The target was a carboxypeptidase-like regulatory domain-containing protein from Nannocystis, and the sequence used may represent a single domain of it. Its site comprised a largely hydrophobic face of several strands, bordered by charged side chains and loops.

Target sequence: MRRSLALQLAACTPYVALADGVADEHAQRPVALRGHVRRSDTGEPITGALVFIECDCLERPREVITTGGPYEFTDLPPGSYDVLMLHEFAVRRSFTAAPGERWYIGFDVPPARSGR

Starting 64-residue minibinder: QEALAVLRALYRQFLHSDNPPESLEEFREAAEKYAGRFRDKERFEELLEALAAFFERWWRRRRR

Predicted starting complex, target first:
Amino acid sequence: MRRSLALQLAACTPYVALADGVADEHAQRPVALRGHVRRSDTGEPITGALVFIECDCLERPREVITTGGPYEFTDLPPGSYDVLMLHEFAVRRSFTAAPGERWYIGFDVPPARSGR
Amino acid sequence: QEALAVLRALYRQFLHSDNPPESLEEFREAAEKYAGRFRDKERFEELLEALAAFFERWWRRRRR
Repeated sequence: MRRSLALQLAACTPYVALADGVADEHAQRPVALRGHVRRSDTGEPITGALVFIECDCLERPREVITTGGPYEFTDLPPGSYDVLMLHEFAVRRSFTAAPGERWYIGFDVPPARSGR
Repeated sequence: QEALAVLRALYRQFLHSDNPPESLEEFREAAEKYAGRFRDKERFEELLEALAAFFERWWRRRRR
């Protein structure tokens, strides 16, 4: 972590790309989020889980219900998102997306006995 | 699952109502009425708390 500046530059994607002409072109480009919800021990996909997203860029939080394949949110504006997965456990994640980015966030749900 | 269906229905009422609850405490109170109907009350409470905390960010920026 002594090279934290380089990591910070990579983690701090220049969201302040206000002077970036490509940013103007990509300002309209939608963001997408995909992911899985599955059992950590078997890898079996979980159906009926809820995945929520929230961002100041959204009018309201949005949600989907998993159906066995990857969950997906498309046509998202760029911004800083919170993600909440609810099933037998609640798991929260966050991400910040520049225009046109495609994100993948997987949730591996441990066995119920693990007490999460 | 029944707990998730109840929580989803309540939160959607909260988000889409012309007269939404005035506080997150009202949302919690409405959901708590259902806690006794589930086998695993502790898990229901955990899910409820996570959802309420998640909505707090939206609630604060919407300024009710």

All structures and binding effects described here were computed and would need to be confirmed by experiment.

The binder met the site with helices 1 and 3. Its L4, Y11, L47, L51 and F54 lay against a surface that included target L50, F52, L84, L86 and F89. Binder R8 and R12 paired with target E63, while R57 and R61 reached the target's acidic E54, D56 and D82. Each variant was made from the current lead, initially the starting design, and compared with it.

L51F/R57Y, both in helix 3, was a loser by a wide margin for predicted binding. F51 still touched target F52 but lacked the leucine's contact with L86. Y57 found no stable partner, whereas the arginine had formed salt bridges with target D56 and D82. Removing a positive charge from this acidic patch was a plausible cause, although the swaps were not tested separately.

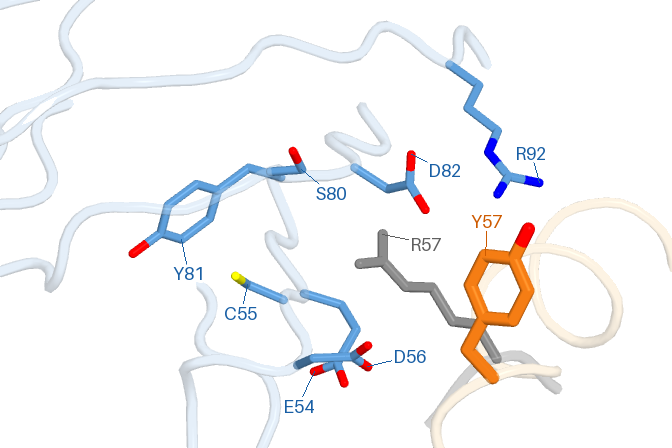
R57Y near target E54, D56, S80 and D82, with the old side chain in gray, the new one in orange and target residues in blue. Here and below, any dashes link polar atoms that lie close in one sampled model; only those that persist from model to model count as bonds in the text.

With Y11F/H16Y in helix 1, modelled binding appeared unaffected. F11 gave up the tyrosine's hydrogen bond to target E63 but stayed on F52 and reached P61. Y16 rested against target R60, which the histidine had only grazed. The starting design remained the lead.

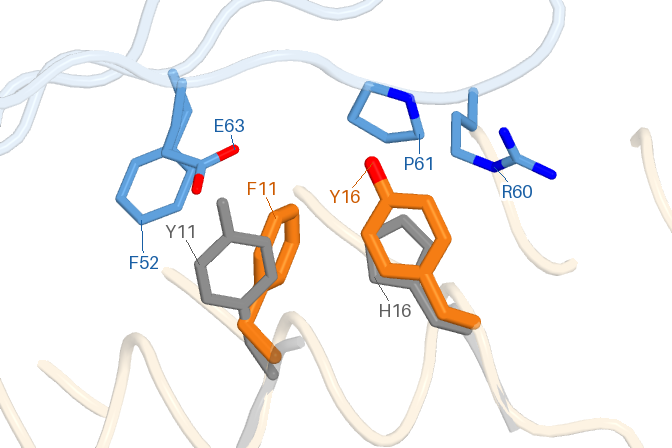
Y11F/H16Y with target F52, R60, P61 and E63.

The predicted result of L47R/W58L was much worse. In helix 3 of the lead, L47 lay against target F89, and W58 covered E54, R60 and P61. The variant could not be placed reliably on the target. Either a charge on the hydrophobic face or the loss of a broad ring could have been responsible.

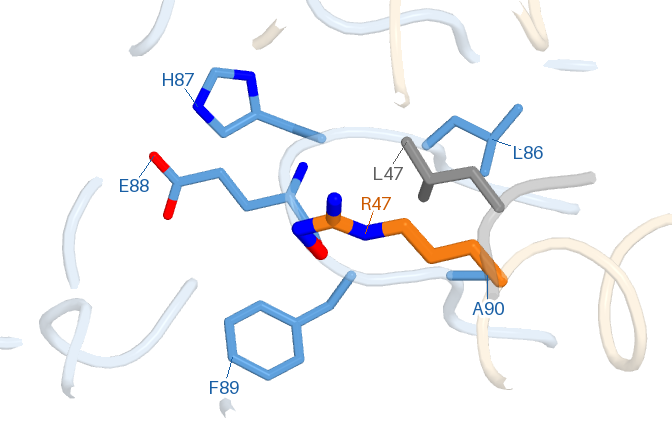
L47R beside target L86, H87, E88 and F89.

Relative to the current lead, Y11F alone gave an equivalent binder in the prediction and was not retained. The phenylalanine contacted target F52, P61 and E63 without the hydrogen bond, suggesting that the hydroxyl was dispensable.

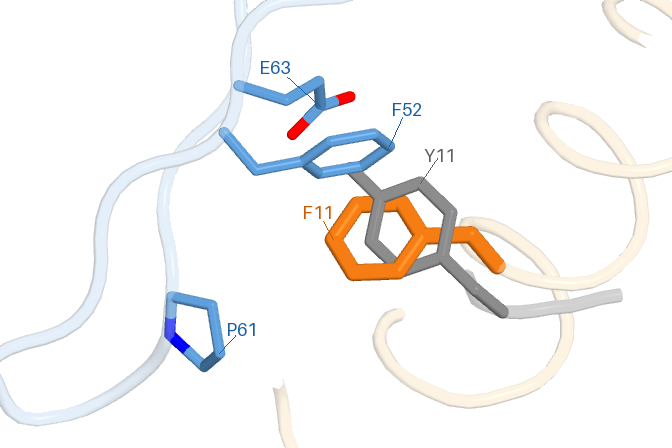
Y11F with target F52, P61 and E63.

The binder was next altered by L15A/W58Y, which tightened its predicted grip. In helix 1, A15 lost the leucine's contact with target P61 but kept the backbone hydrogen bond to R60. Y58 stayed on target R60 and P61 while giving up E54 and a hydrogen bond to the E59 backbone. Binder Y11 gained a hydrogen bond to the P61 backbone. Smaller side chains may have let this target loop fit more comfortably, though neither swap could be credited alone. This variant became the current lead.

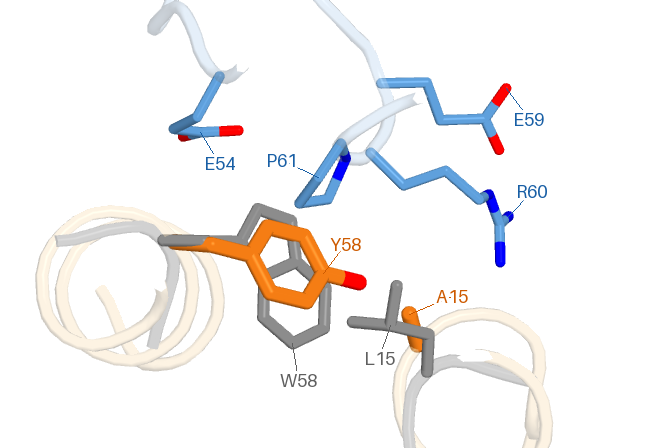
L15A/W58Y against target E54, E59, R60 and P61.

Y11F/H16Y, repeated on this background, was neutral for predicted binding and was set aside. F11 kept the contacts with target F52, P61 and E63 but could not hydrogen-bond to the P61 backbone. Y16 lay on target R60, as the histidine now did, and offered no evident advantage.

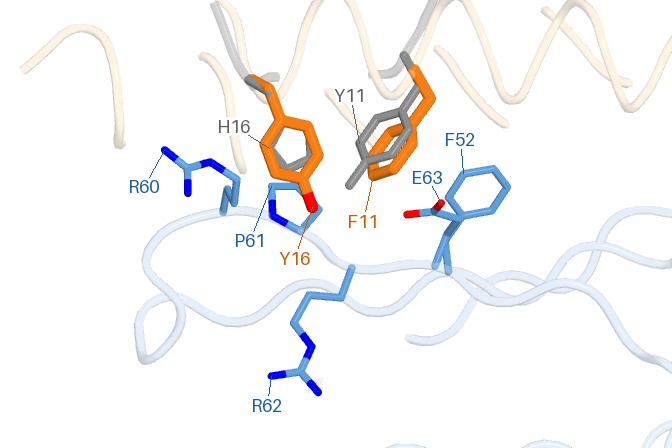
Y11F/H16Y near target F52, R60, P61 and E63.

In the presence of R12E, computed binding appeared diminished. This helix 1 swap replaced a salt bridge to target E63 with a nearby negative charge, so lost attraction and added repulsion probably both contributed.

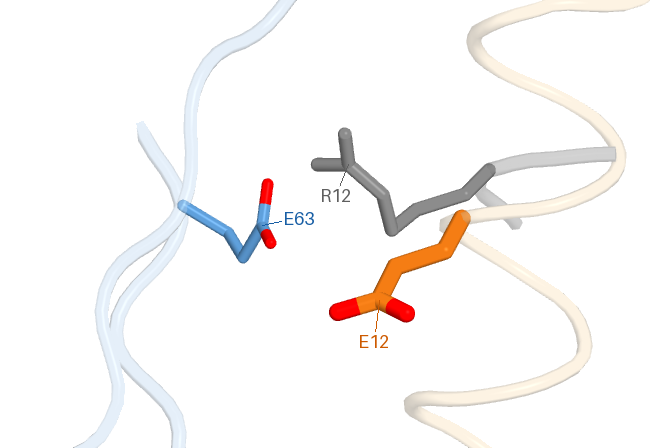
R12E opposite target E63.

For F54L/F55L in helix 3, the prediction was, in a word, better. L54 kept target F52, E54, D82 and L84 but no longer reached I53, V83 or R92. L55 only brushed target P61, where the phenylalanine had rested on both F52 and P61. Binder L47 gained target L86 as L51 lost it, and A50 met L84. Less bulk may have allowed the helix to settle against the strands. Both swaps were carried into the new lead.

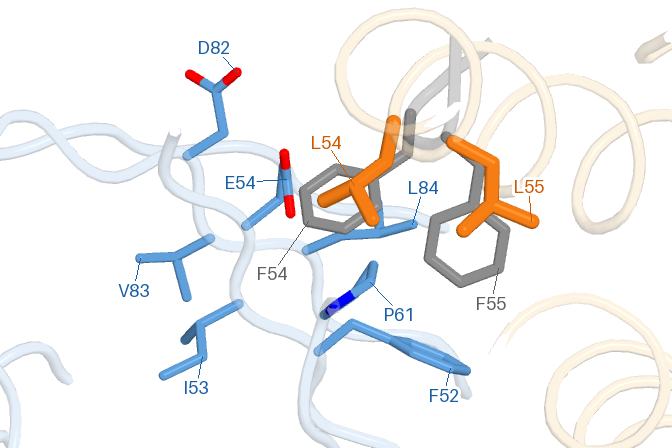
F54L/F55L over target F52, E54, P61, D82 and L84.

Compared with that lead, A15K made a poorer predicted binder. The alanine had contributed a backbone hydrogen bond to target R60, whereas the lysine lay along R60, hydrogen-bonded to the P61 backbone and paired with E63. Elsewhere, binder R43 and R57 lost hydrogen bonds to the backbones of target H87 and E54, respectively. The longer side chain may have made its contacts at the expense of the overall fit.

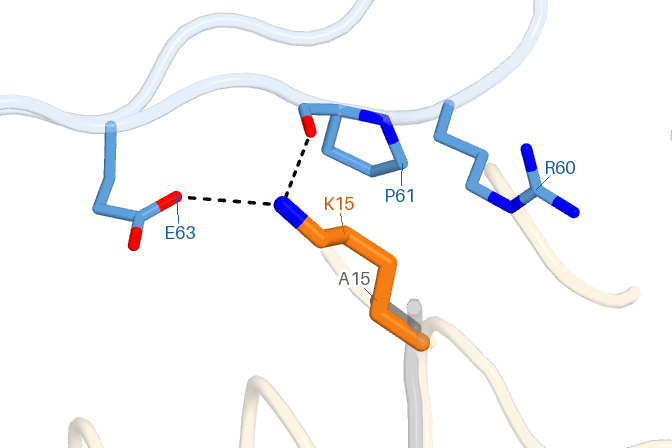
A15K with target R60, P61 and E63.

Combining Q1N with A15K also loosened the modelled grip. The N-terminal glutamine had made only glancing contact with target E88, and the asparagine made none that persisted. K15 again paired with target E63, and binder R57 again lost its hydrogen bond to the E54 backbone. The result resembled A15K alone, pointing to the lysine as the main liability.

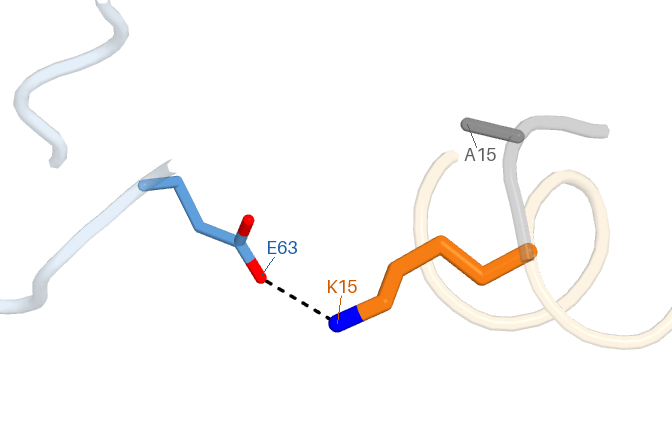
A15K near target E63, with the old binder laid onto the new pose.

L4A/L7A in helix 1 carried a heavy predicted penalty. L4 had nestled against target L50, L86 and H87, which the alanine scarcely reached, while position 7 was peripheral with either residue. The salt bridge from binder R8 to target E63 and the contact from L47 to L86 also disappeared. Lost hydrophobic coverage at position 4 seemed the likelier cause, although L7 might have supported the binder's fold.

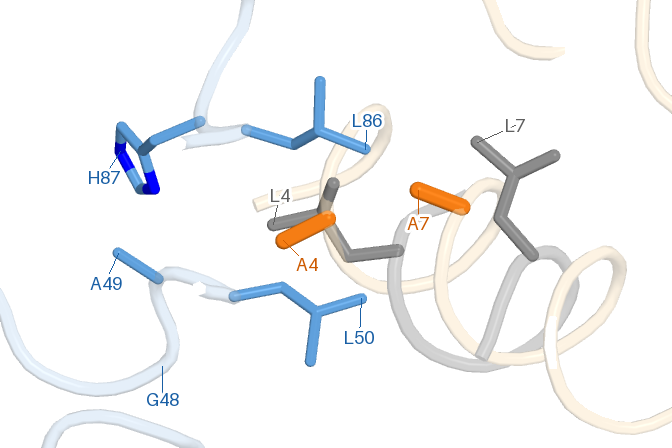
L4A/L7A beside target G48, L50, L86 and H87.

With R61G, near the end of helix 3, predicted binding appeared greatly diminished, and no dependable binding arrangement emerged. The arginine had formed salt bridges with target E54 and D56 and hydrogen bonds to the backbones of C55 and L58. Glycine could supply none of these side-chain interactions and may also have destabilized the helix.

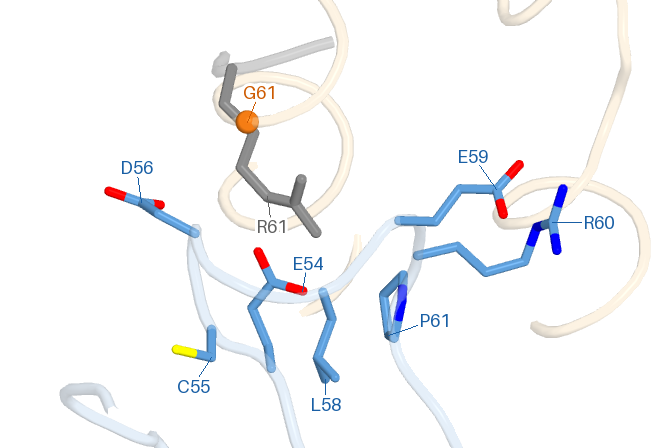
R61G near target E54, C55, D56 and L58, with the variant laid onto the earlier design's pose.

R12N was, in short, far worse in the prediction. A hydrogen bond replaced the salt bridge to target E63, and binder Y11 lost its contact with E63 and its hydrogen bond to P61. Together with R12E, this suggested a preference for positive charge at position 12. The contacts did not explain why asparagine cost more than glutamate.

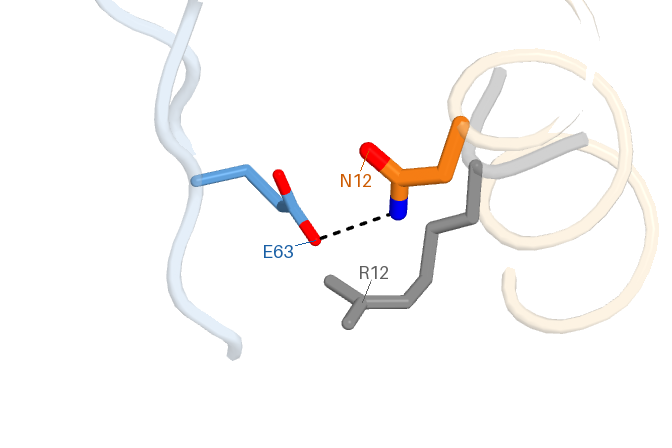
R12N opposite target E63.

Against the current lead, E46R/L54Q produced a much poorer predicted binder, with no well-defined placement on the target. In helix 3, E46 had paired with target R116, and L54 had covered F52 and L84. The swaps reversed a complementary charge and put a polar amide at a hydrophobic contact, and either could have been damaging.

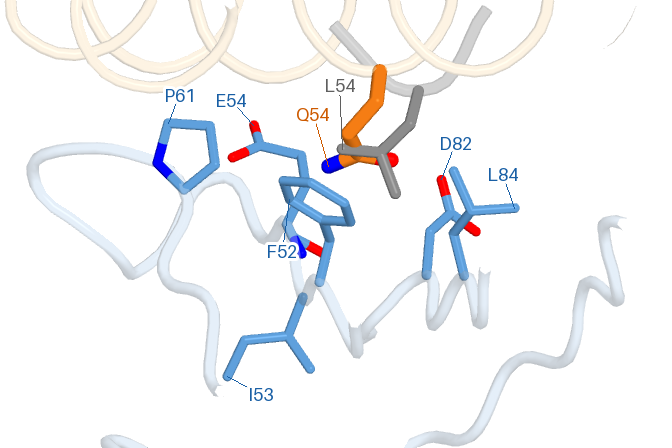
L54Q near target F52, E54, D82 and L84, with the variant laid onto the earlier design's pose.

D40Y, in the loop preceding helix 3, weakened the computed grip. Neither side chain held a lasting contact with the target, although binder R43 lost its hydrogen bond to the H87 backbone. The effect may have been indirect, since aspartate often stabilizes the start of a helix.

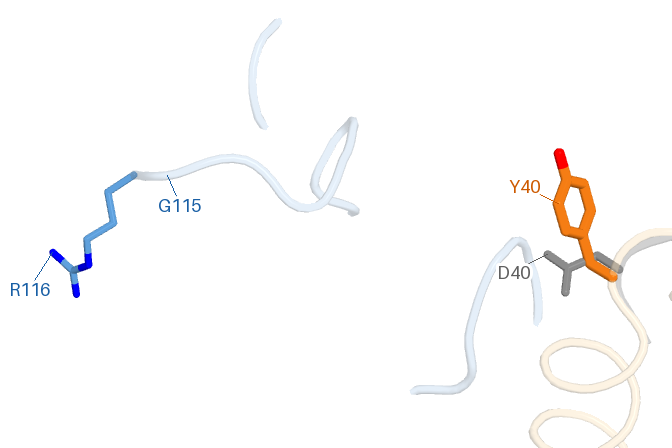
D40Y with target G115 and R116.

R43E, early in helix 3, was a winner for predicted binding and became the current lead. The glutamate still lay against target E88 but lacked the arginine's salt bridge to it and hydrogen bond to the H87 backbone, so local contacts did not explain the gain. Elsewhere, binder E46 gained target F89 and a hydrogen bond to the A90 backbone, and Q1 reached G48, while Y11 left P61. A shift in the binder's seating may have outweighed the losses.

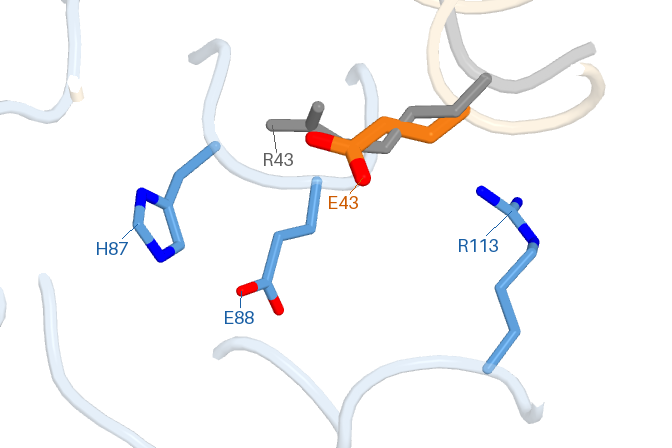
R43E near target H87, E88 and R113.

When L54F restored the original ring, modelled binding appeared sharply diminished. The leucine had by then been contacting target F52, E54 and P61. Phenylalanine left P61 and extended to I53, D82, V83 and L84, but the newly gained contacts of binder Q1 and E46 vanished. Despite touching more of the target, the ring apparently favored a poorer seating.

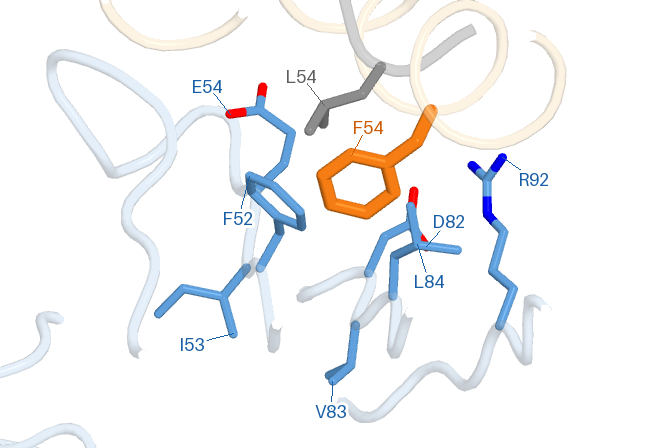
L54F against target F52, I53, E54, D82, V83 and L84.

The prediction for Y11F/L47Q was much worse, and the variant could not be positioned with confidence. In the lead, Y11 lay on target F52, and L47 on L86, F89 and A90. Because Y11F had been tolerated on earlier backgrounds, the polar glutamine was the likelier cause, consistent with the result for the variant containing L47R.

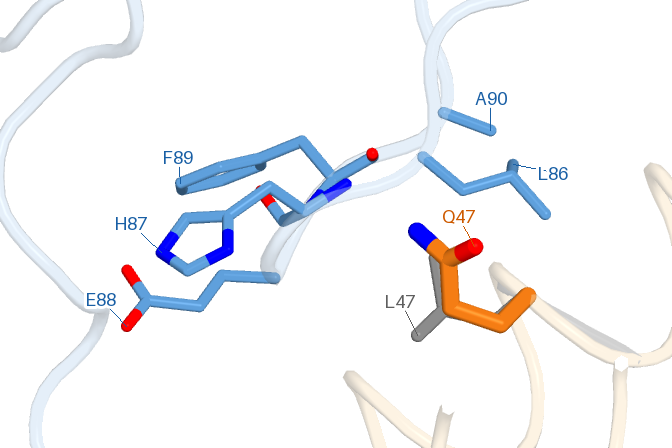
L47Q near target L86, F89 and A90, with the variant laid onto the earlier design's pose.

Relative to the lead, E42P made a far poorer predicted binder. The glutamate had only skimmed target R113, and proline made no sustained contact. Binder Q1 lost target G48, and E46 lost its hydrogen bond to A90. Proline may have altered the start of helix 3 and hence the binder's seating.

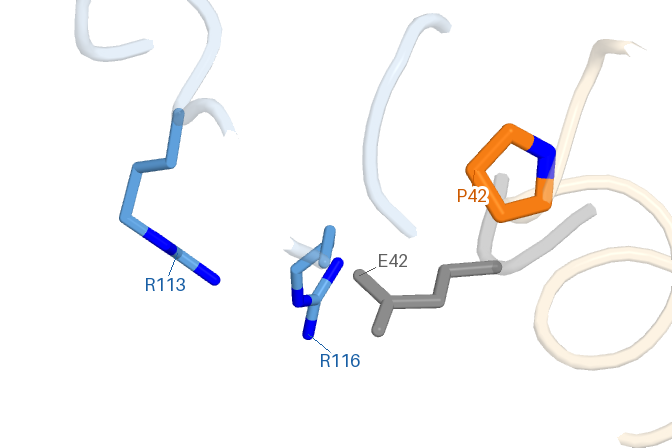
E42P with target R113 and R116.

The best design overall was the lead obtained with R43E, which carried L15A/R43E/F54L/F55L/W58Y. It was predicted to bind far better than the starting design, with a confidently modelled interface.

Final sequence: QEALAVLRALYRQFAHSDNPPESLEEFREAAEKYAGRFRDKEEFEELLEALAALLERYWRRRRR

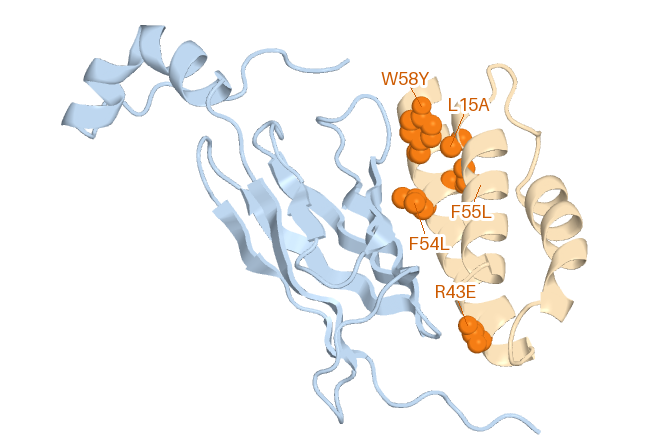
The final complex, with the target in pale blue, the binder in pale orange and side chains that differ from the start as orange spheres.

Overall, the predictions favored hydrophobic coverage of the strands, flanked by positive charges. Binder L4, L47, L51 and L54 covered target L50, F52, L86 and F89, with leucine preferred to phenylalanine at 54 and either tyrosine or phenylalanine accepted at 11. Arginines at binder positions 8 and 12 engaged target E63, and those at 57 and 61 engaged the patch formed by E54, D56 and D82, with direct evidence for keeping R12 and R61. Near target R60 and P61, the smaller A15 and Y58 were favored together, as was L55 alongside L54. Glutamate was preferred to arginine at binder position 43, accompanied by E46 meeting target F89 and A90. The predictions argued against lysine at 15, tyrosine at 40 and proline at 42 and, on the evidence of paired swaps, against shortening L4 or placing polar side chains at 47 and 54.